The starting design is a nanobody that sits against an HTH deoR-type domain-containing protein from Paenibacillaceae, using mainly its CDR2 and CDR3 loops.

Target sequence: MLTGTRRHEIMKLLELKRQVTIIELAEKFNVSQMTIRRDLDLLQSEGKVQRSHGGAIKVKRFMGANYDQRANEHKAEKMAIAREAVKHIQDGMSVILDAGTTVAAMVEELERFKGLKIITRDLHTALLLSNEDRFGTFDVYCTGGRLSKWAYSLDGIYAEKMLSSLTVDVAFLTCEAVSHAKGAMAWSPMLVGARQTAMNAAAKSVLLVDAAKFSYNSLAIFASLDSFDEIITDNRLDEYEAGIYIEEGYPLNVVSVS

Starting nanobody: QVQLVESGGGSVQPGESLRLSCQASGRTISGFAMAWYRQAPGKQRELVARIRTKGSTTYGDSAWGRFTISRDNTRNTVYLQMTSLNVEDTAVYYCNGIPALPGPGEEIEEYWGRGTQVTVSS

Modelled complex:
Amino acid sequence: MLTGTRRHEIMKLLELKRQVTIIELAEKFNVSQMTIRRDLDLLQSEGKVQRSHGGAIKVKRFMGANYDQRANEHKAEKMAIAREAVKHIQDGMSVILDAGTTVAAMVEELERFKGLKIITRDLHTALLLSNEDRFGTFDVYCTGGRLSKWAYSLDGIYAEKMLSSLTVDVAFLTCEAVSHAKGAMAWSPMLVGARQTAMNAAAKSVLLVDAAKFSYNSLAIFASLDSFDEIITDNRLDEYEAGIYIEEGYPLNVVSVS
Amino acid sequence: QVQLVESGGGSVQPGESLRLSCQASGRTISGFAMAWYRQAPGKQRELVARIRTKGSTTYGDSAWGRFTISRDNTRNTVYLQMTSLNVEDTAVYYCNGIPALPGPGEEIEEYWGRGTQVTVSS
Repeated sequence: MLTGTRRHEIMKLLELKRQVTIIELAEKFNVSQMTIRRDLDLLQSEGKVQRSHGGAIKVKRFMGANYDQRANEHKAEKMAIAREAVKHIQDGMSVILDAGTTVAAMVEELERFKGLKIITRDLHTALLLSNEDRFGTFDVYCTGGRLSKWAYSLDGIYAEKMLSSLTVDVAFLTCEAVSHAKGAMAWSPMLVGARQTAMNAAAKSVLLVDAAKFSYNSLAIFASLDSFDEIITDNRLDEYEAGIYIEEGYPLNVVSVS
Repeated sequence: QVQLVESGGGSVQPGESLRLSCQASGRTISGFAMAWYRQAPGKQRELVARIRTKGSTTYGDSAWGRFTISRDNTRNTVYLQMTSLNVEDTAVYYCNGIPALPGPGEEIEEYWGRGTQVTVSS
């Protein structure tokens, strides 16, 4: 089998399994483990895999889904993440709910709190929070800024200016991709400034990210994983992949879907 | 671009205290998550303590509530106050820094010091 064909087949296996071991690949292709290591090193240098203990995980590029699509994906997982996230909230706190459907899932869990001061650049979240019967004690601010119709979010320097004038107790953020090598990543450089500004405004920052976002690359890095006080994901992140982050000392919290 | 130099290590008896210092140069540490790690002979490097840009801290299990990490951004220095030391604390202690919020086009790069030896023995 030609070397290029073998690396192509490795990538096909990773589409099906997400991860492979050196031993498994060496047996399948009837080559030495050293040959497989060279293949995986080359694939990693091309940004296609992430090397791990004894194997590799496929690195996927973010394949931009719009807001409505994302809102309908992984709902149970997002709700489990949201239930864990609200443990950081007490009555009367000031909270940034940043943009994204995973953070927006927190809104269902907020009804039991009183007197929150909420700041968001997510139009959908702001609209949900406008319900006076459910959230009448909340003081809600929606940032200004440039509207992304695709994401229903406000971005750019006007959003950043409002956020930079604030000091809040906690910020909840999401991202489009996470990897242990690159941290938390955004689909567009235009999303970097607002997220960083929200994190700077808050005494603590919590990243909410469903498991499907792990081991992807995206266009723009906005934060190291060490910059978060907690990273909450769901249990579709398998034990091997979660172990990569936990062994490196990242504050990863894997919640079960109930 | 960032250099980290540890100091304050040495030999002490069980029950004694040490204060480690990590002097940074090249860039201010105000934008960095800073940490202390340690590596005992034959063991993997483990987190001792981390302090984030806003001052929140995380301690590894090995710190046993006996260690305190602090930062002085004006002196560009991170400290580890170690009390009630025991023989299991014998290790090389490393200072670590990671930019919390990278600039445009910047990758996240870890910076490590060379380490300082701490030896606890009767």

Numbering is sequential along each chain, rather than by an antibody scheme. The nanobody's CDR2 makes mostly polar contacts: Arg50 and Arg52 form salt bridges with target Asp226 and Asp229, respectively, while Lys54 and Ser56 add hydrogen bonds. In CDR3, Leu101, Pro102 and Ile108 cover a patch running from target Gln196 and Met199 to Ile221, Phe222, Ala223 and Ser224.

All structures and outcomes here come from computer prediction, not from laboratory measurement. Each round makes one change to the parent sequence, the best design so far, and is compared with it.

## Round 1: position 108

What does p.Ile108Leu do in CDR3?

Result: The variant is predicted to bind better and becomes the parent sequence. Like isoleucine, leucine rests against target Ile221 and Ser224, but it also reaches Lys182. Moving the branch one carbon farther from the backbone may suit this surface while keeping the side chain hydrophobic.

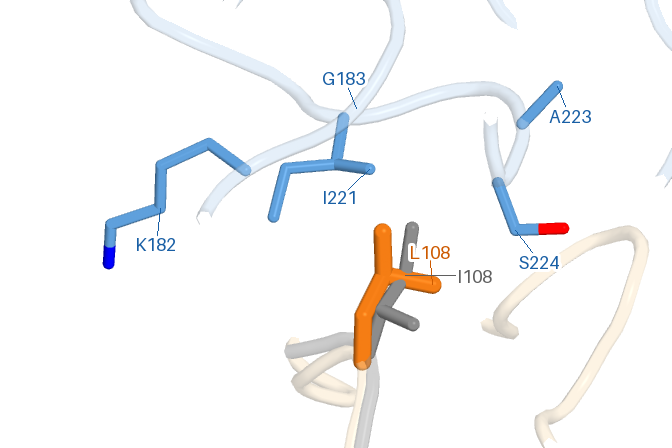
Close-up of p.Ile108Leu, with the old side chain gray, the new one orange, and target residues including Lys182, Ile221 and Ser224 blue. Here and below, any dashes link polar atoms that lie close in one sampled model; the discussion ignores those that don't recur across predictions.

## Round 2: position 101

How does p.Leu101Ile fare, elsewhere in CDR3?

Result: It ranks far worse, and leucine stays. Leu101 lies against target Gln196, Met199 and Ala223, whereas the isoleucine variant cannot be placed reliably. Branching next to the backbone may fit poorly here, though no dependable structure confirms this.

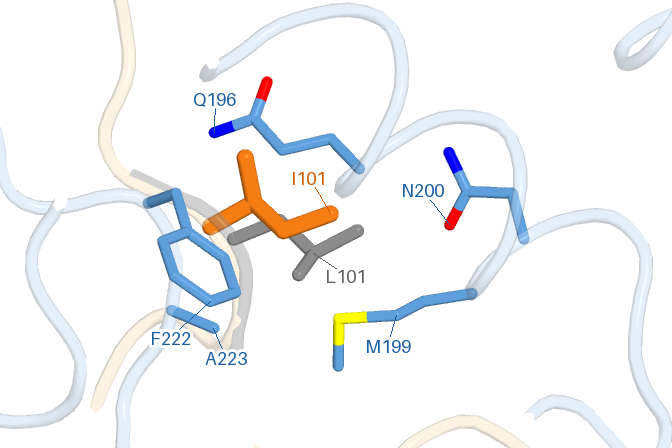
The p.Leu101Ile change beside target Gln196, Met199 and Ala223.

## Round 3: position 102

What follows from p.Pro102Asp?

Result: A much weaker binder is expected, so proline is retained. Pro102 contacts the target strand at Ile221, Phe222 and Ala223, and its backbone hydrogen-bonds to Gln196. With aspartate, the binder's position is uncertain. The change plausibly both loosens the loop and brings a charge to a nonpolar surface.

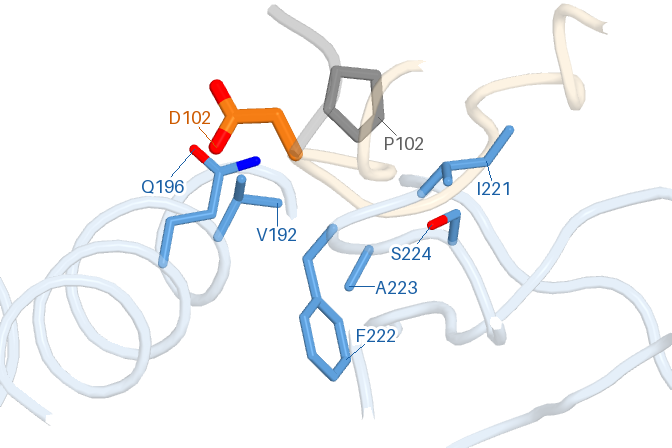
The p.Pro102Asp variant laid onto the parent's pose, near target Gln196, Ile221, Phe222 and Ala223.

## Round 4: position 50

What is the effect of p.Arg50Tyr in CDR2?

Result: The change is predicted to be very harmful and is discarded. Arg50 forms a salt bridge with target Asp226 and a hydrogen bond to the Gly249 backbone. The tyrosine variant yields no trustworthy arrangement, perhaps because a neutral ring cannot replace that charge pairing.

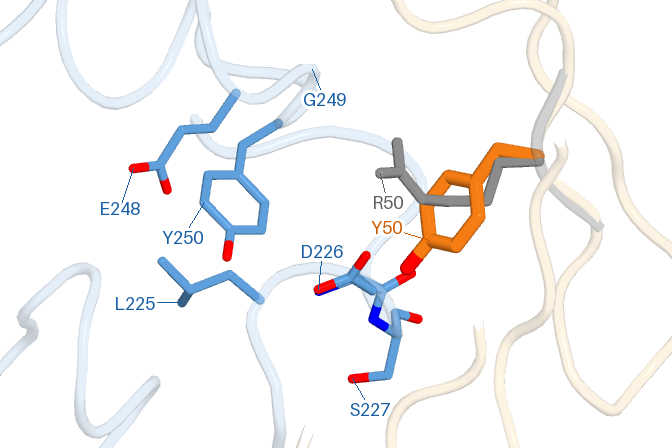
The p.Arg50Tyr variant overlaid on the parent's pose, with target Asp226, Glu248 and Gly249.

## Round 5: position 50

And what about p.Arg50Lys?

Result: The modelled interaction gets stronger, and Lys50 joins the parent sequence. Lysine keeps the salt bridge to target Asp226 and moves its hydrogen bond to the Glu248 backbone, which the binder's Tyr37 releases. The binder's Arg52 leaves target Phe228, pairs with Asp226 and bonds to the Gly249 backbone. Positive charge seems to matter here, and the slimmer lysine may leave room for Arg52 to share the aspartate.

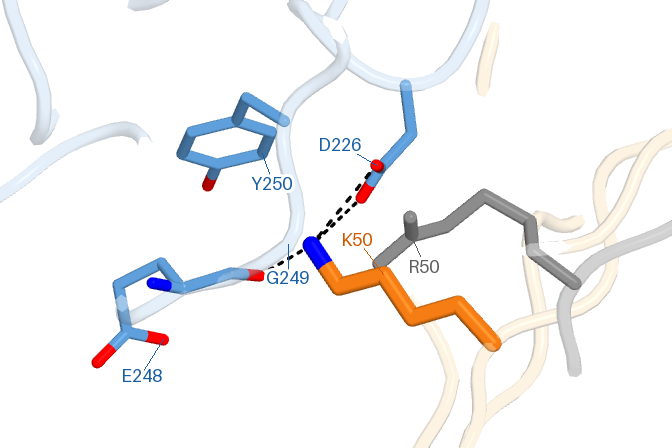
The p.Arg50Lys change beside target Asp226, Glu248 and Gly249.

## Round 6: position 100

How does the design respond to p.Ala100Gln in CDR3?

Result: It ranks worse, so alanine remains. Both residues hydrogen-bond through their backbone to target Ser224 and touch Ser227. Glutamine also reaches Asp226, while the binder's Arg52 loses its salt bridge to that residue. The longer side chain may crowd the charge pairing.

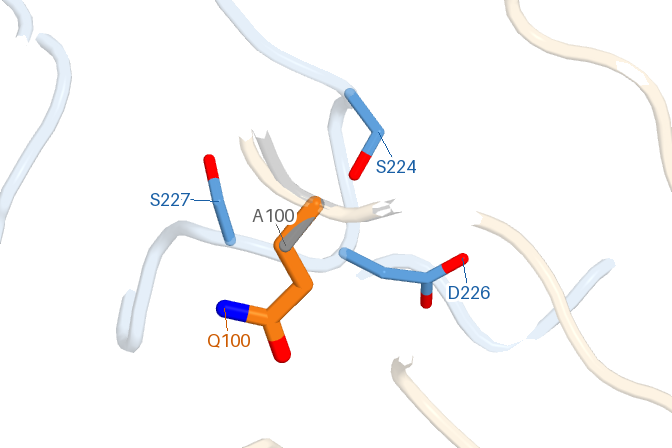
The p.Ala100Gln change with target Ser224, Asp226 and Ser227.

## Round 7: position 101

What happens with p.Leu101Phe?

Result: This is expected to be a stronger binder, and Phe101 is carried forward. The ring keeps leucine's contacts with target Gln196, Met199 and Ala223 and adds Asn200. Broader coverage of this helix apparently outweighs the losses nearby: binder Ala100 leaves target Ser227, Pro102 loses its hydrogen bond to Gln196, and Leu108 leaves Lys182.

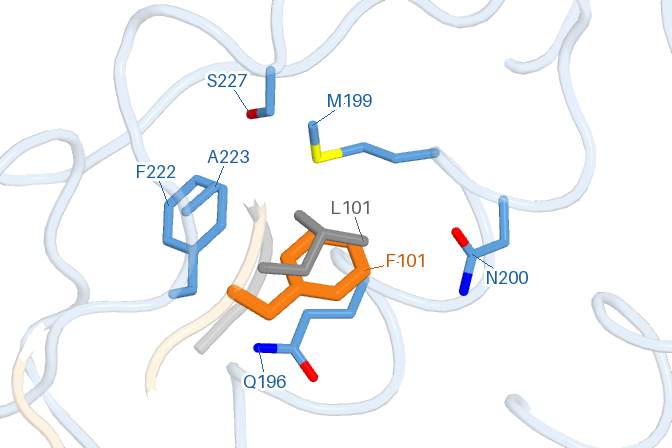
The p.Leu101Phe change beside target Gln196, Met199, Asn200 and Ala223.

## Round 8: position 56

Where does p.Ser56Arg in CDR2 lead?

Result: The variant is predicted to bind worse and is set aside. Serine hydrogen-bonds to target Asp229. Arginine lies against that residue and bonds to its backbone, but forms no salt bridge despite the opposite charges. The binder's Pro99 also gains a hydrogen bond to target Ser224, so the contacts do not readily explain the decline.

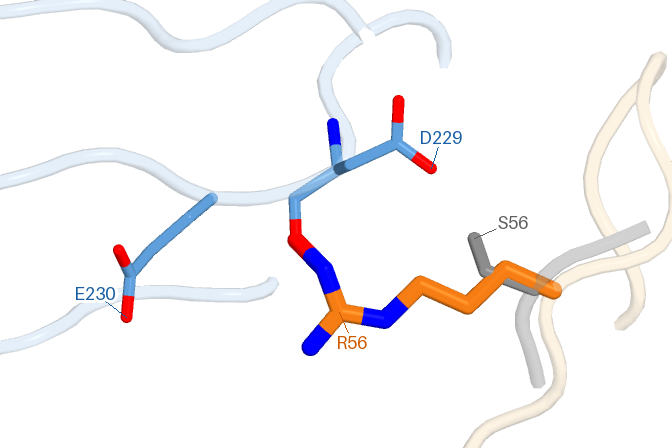
The p.Ser56Arg change near target Asp229 and Glu230.

## Round 9: position 52

What does p.Arg52Pro do to CDR2?

Result: The modelled interaction gets much weaker, and arginine stays. Arg52 supplies a salt bridge to target Asp226, a hydrogen bond to the Gly249 backbone and contact with Pro251. Proline only grazes Asp226. Losing the arginine's charge and reach probably costs far more than a new hydrogen bond from binder Gly55 to target Asp229 returns.

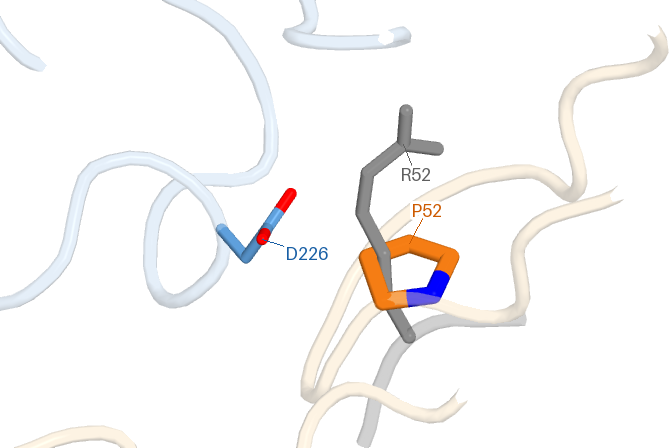
The p.Arg52Pro change near target Asp226, with the parent laid onto the variant's pose.

## Round 10: position 100

How does p.Ala100Phe compare with the parent sequence?

Result: It ranks far worse and is dropped. The backbone bond to target Ser224 survives, and the ring meets Asp226 and Ser227. Meanwhile, binder Lys54 loses its hydrogen bond to the target's Met199 backbone and touches Ala203. Together with the glutamine result, this suggests that bulk beside Asp226 disturbs the neighboring contacts.

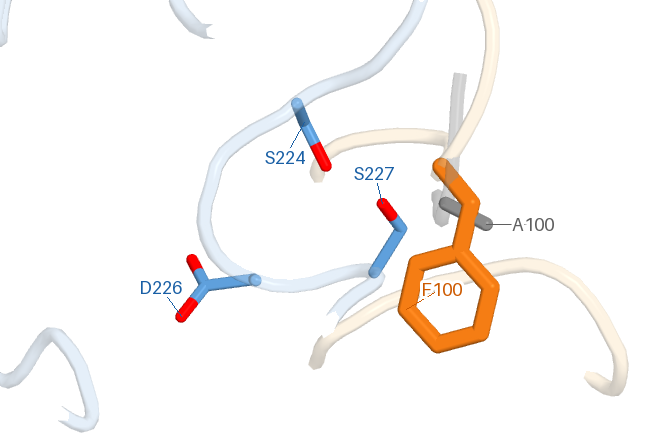
The p.Ala100Phe change beside target Ser224, Asp226 and Ser227.

## Round 11: position 101

What comes of p.Phe101Ser?

Result: The change is predicted to be strongly harmful, so Phe101 is kept. Where the ring covers target Gln196, Met199, Asn200 and Ala223, serine makes only glancing contact with Gln196, Phe222 and Ala223. Binder Glu107 gains a salt bridge to target Lys182, but this seems a poor substitute for filling the patch.

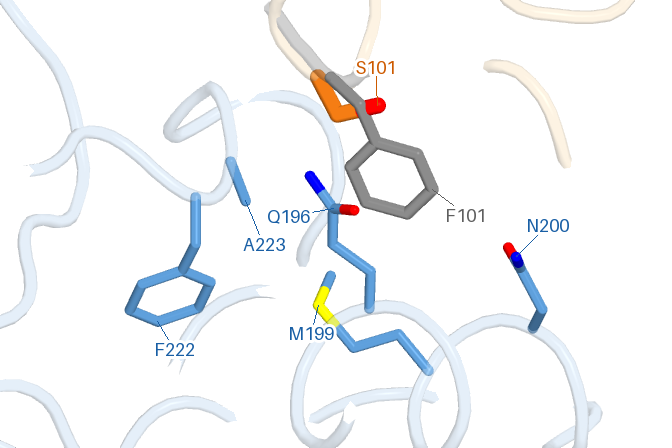
The p.Phe101Ser change with target Gln196, Met199, Asn200, Phe222 and Ala223.

## Round 12: position 58

What is the outcome of p.Thr58Ile in CDR2?

Result: A weaker binder is expected, and the parent sequence stands. Both side chains rest against target Gly249. With isoleucine, binder Glu107 pairs with target Lys182, but binder Arg52 loses its salt bridge to Asp226. Extra bulk against the glycine may nudge CDR2 out of position.

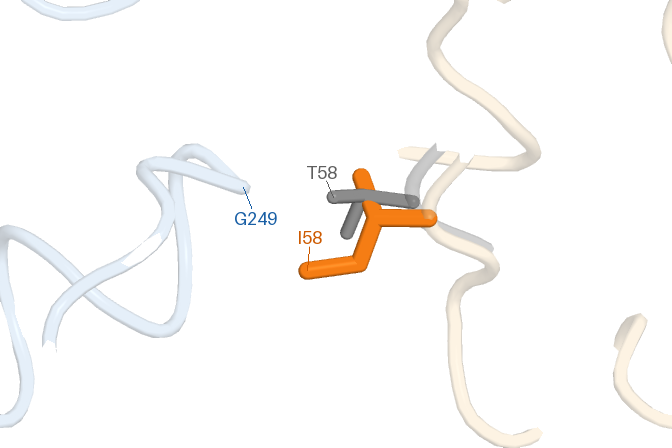
The p.Thr58Ile change next to target Gly249.

## Round 13: position 108

How does p.Leu108Glu turn out?

Result: The variant is predicted to bind far worse and is not kept. Leucine touches target Ile221 and Ser224, while glutamate finds no lasting partner. Binder Pro102 also loses Ile221 and Phe222, and Arg52 loses its Asp226 salt bridge. A charge in place of this hydrophobic contact appears to unsettle both loops.

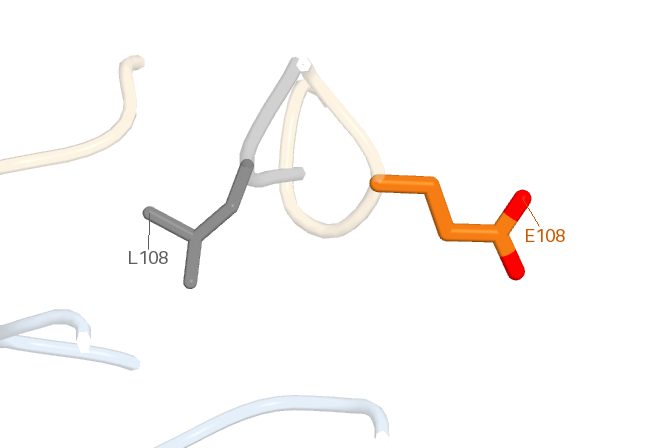
The p.Leu108Glu change, with the parent laid onto the variant's pose and no target residue near enough to draw.

## Round 14: position 58

What difference does p.Thr58Ala make?

Result: It is predicted to be helpful, and Ala58 enters the parent sequence. Alanine still touches target Gly249. Binder Thr53 gains a backbone-to-backbone hydrogen bond with target Asp226 and contact with Ser227, and binder Leu108 reaches Ala223. Given the isoleucine result, a smaller residue plausibly lets the nanobody settle closer.

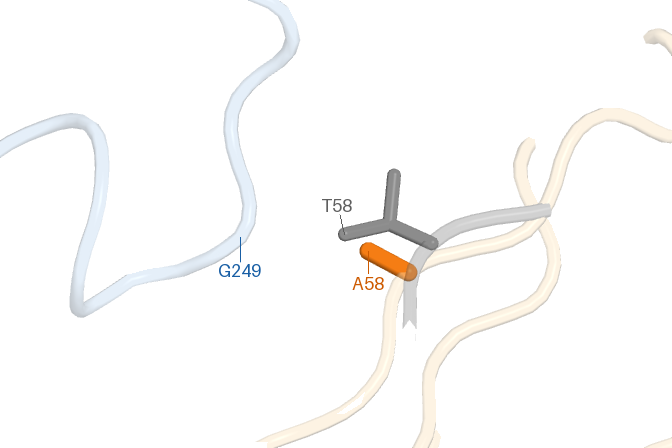
The p.Thr58Ala change next to target Gly249.

## Round 15: position 108

What does p.Leu108Pro bring?

Result: The modelled interaction gets weaker, so leucine is retained. Of leucine's target partners, Ile221, Ala223 and Ser224, proline keeps only Ile221. Binder Thr53 also loses its backbone bond to target Asp226. Proline is nonpolar, but probably too short and constrained to span this surface.

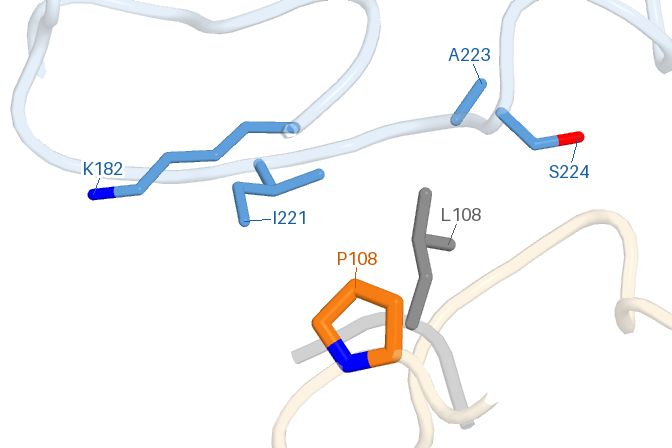
The p.Leu108Pro change near target Lys182, Ile221, Ala223 and Ser224.

## The resulting design

The best design carries p.Arg50Lys, p.Thr58Ala, p.Leu101Phe and p.Ile108Leu. It ranks far better than the start, and its interface is predicted with confidence.

Final nanobody: QVQLVESGGGSVQPGESLRLSCQASGRTISGFAMAWYRQAPGKQRELVAKIRTKGSTAYGDSAWGRFTISRDNTRNTVYLQMTSLNVEDTAVYYCNGIPAFPGPGEELEEYWGRGTQVTVSS

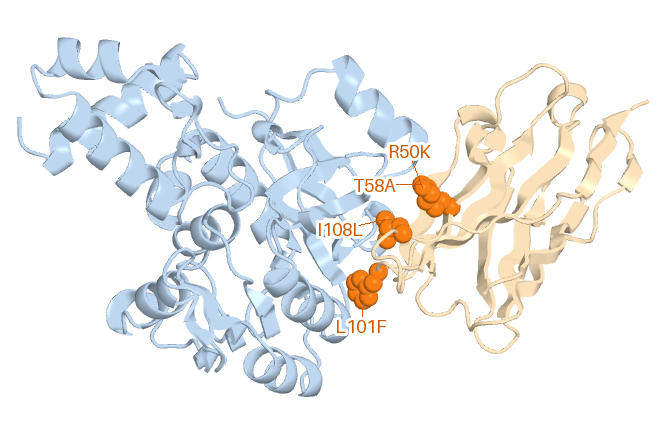
The whole final complex, with the target pale blue, the binder pale orange and side chains that differ from the start as orange spheres.

## What this target wants

Around target Asp226, the predictions favor positive charge from CDR2: lysine over arginine at binder position 50, and arginine at 52. These residues also bond to the target backbone at Glu248 and Gly249.

In CDR3, they favor hydrophobic side chains of the right shape. Phe101 covers the target helix from Gln196 to Asn200, while Pro102 and Leu108 lie along the stretch from Ile221 to Ser224. Small residues do best at binder position 58, facing target Gly249, and at 100, whose backbone bonds to Ser224. Serine is preferred to arginine at 56.

The predictions argue against tyrosine at 50, proline at 52 or 108, isoleucine or serine at 101, and acidic residues at 102 or 108. They also disfavor bulk at 58 and 100, where larger side chains keep or add local contacts while others are lost nearby.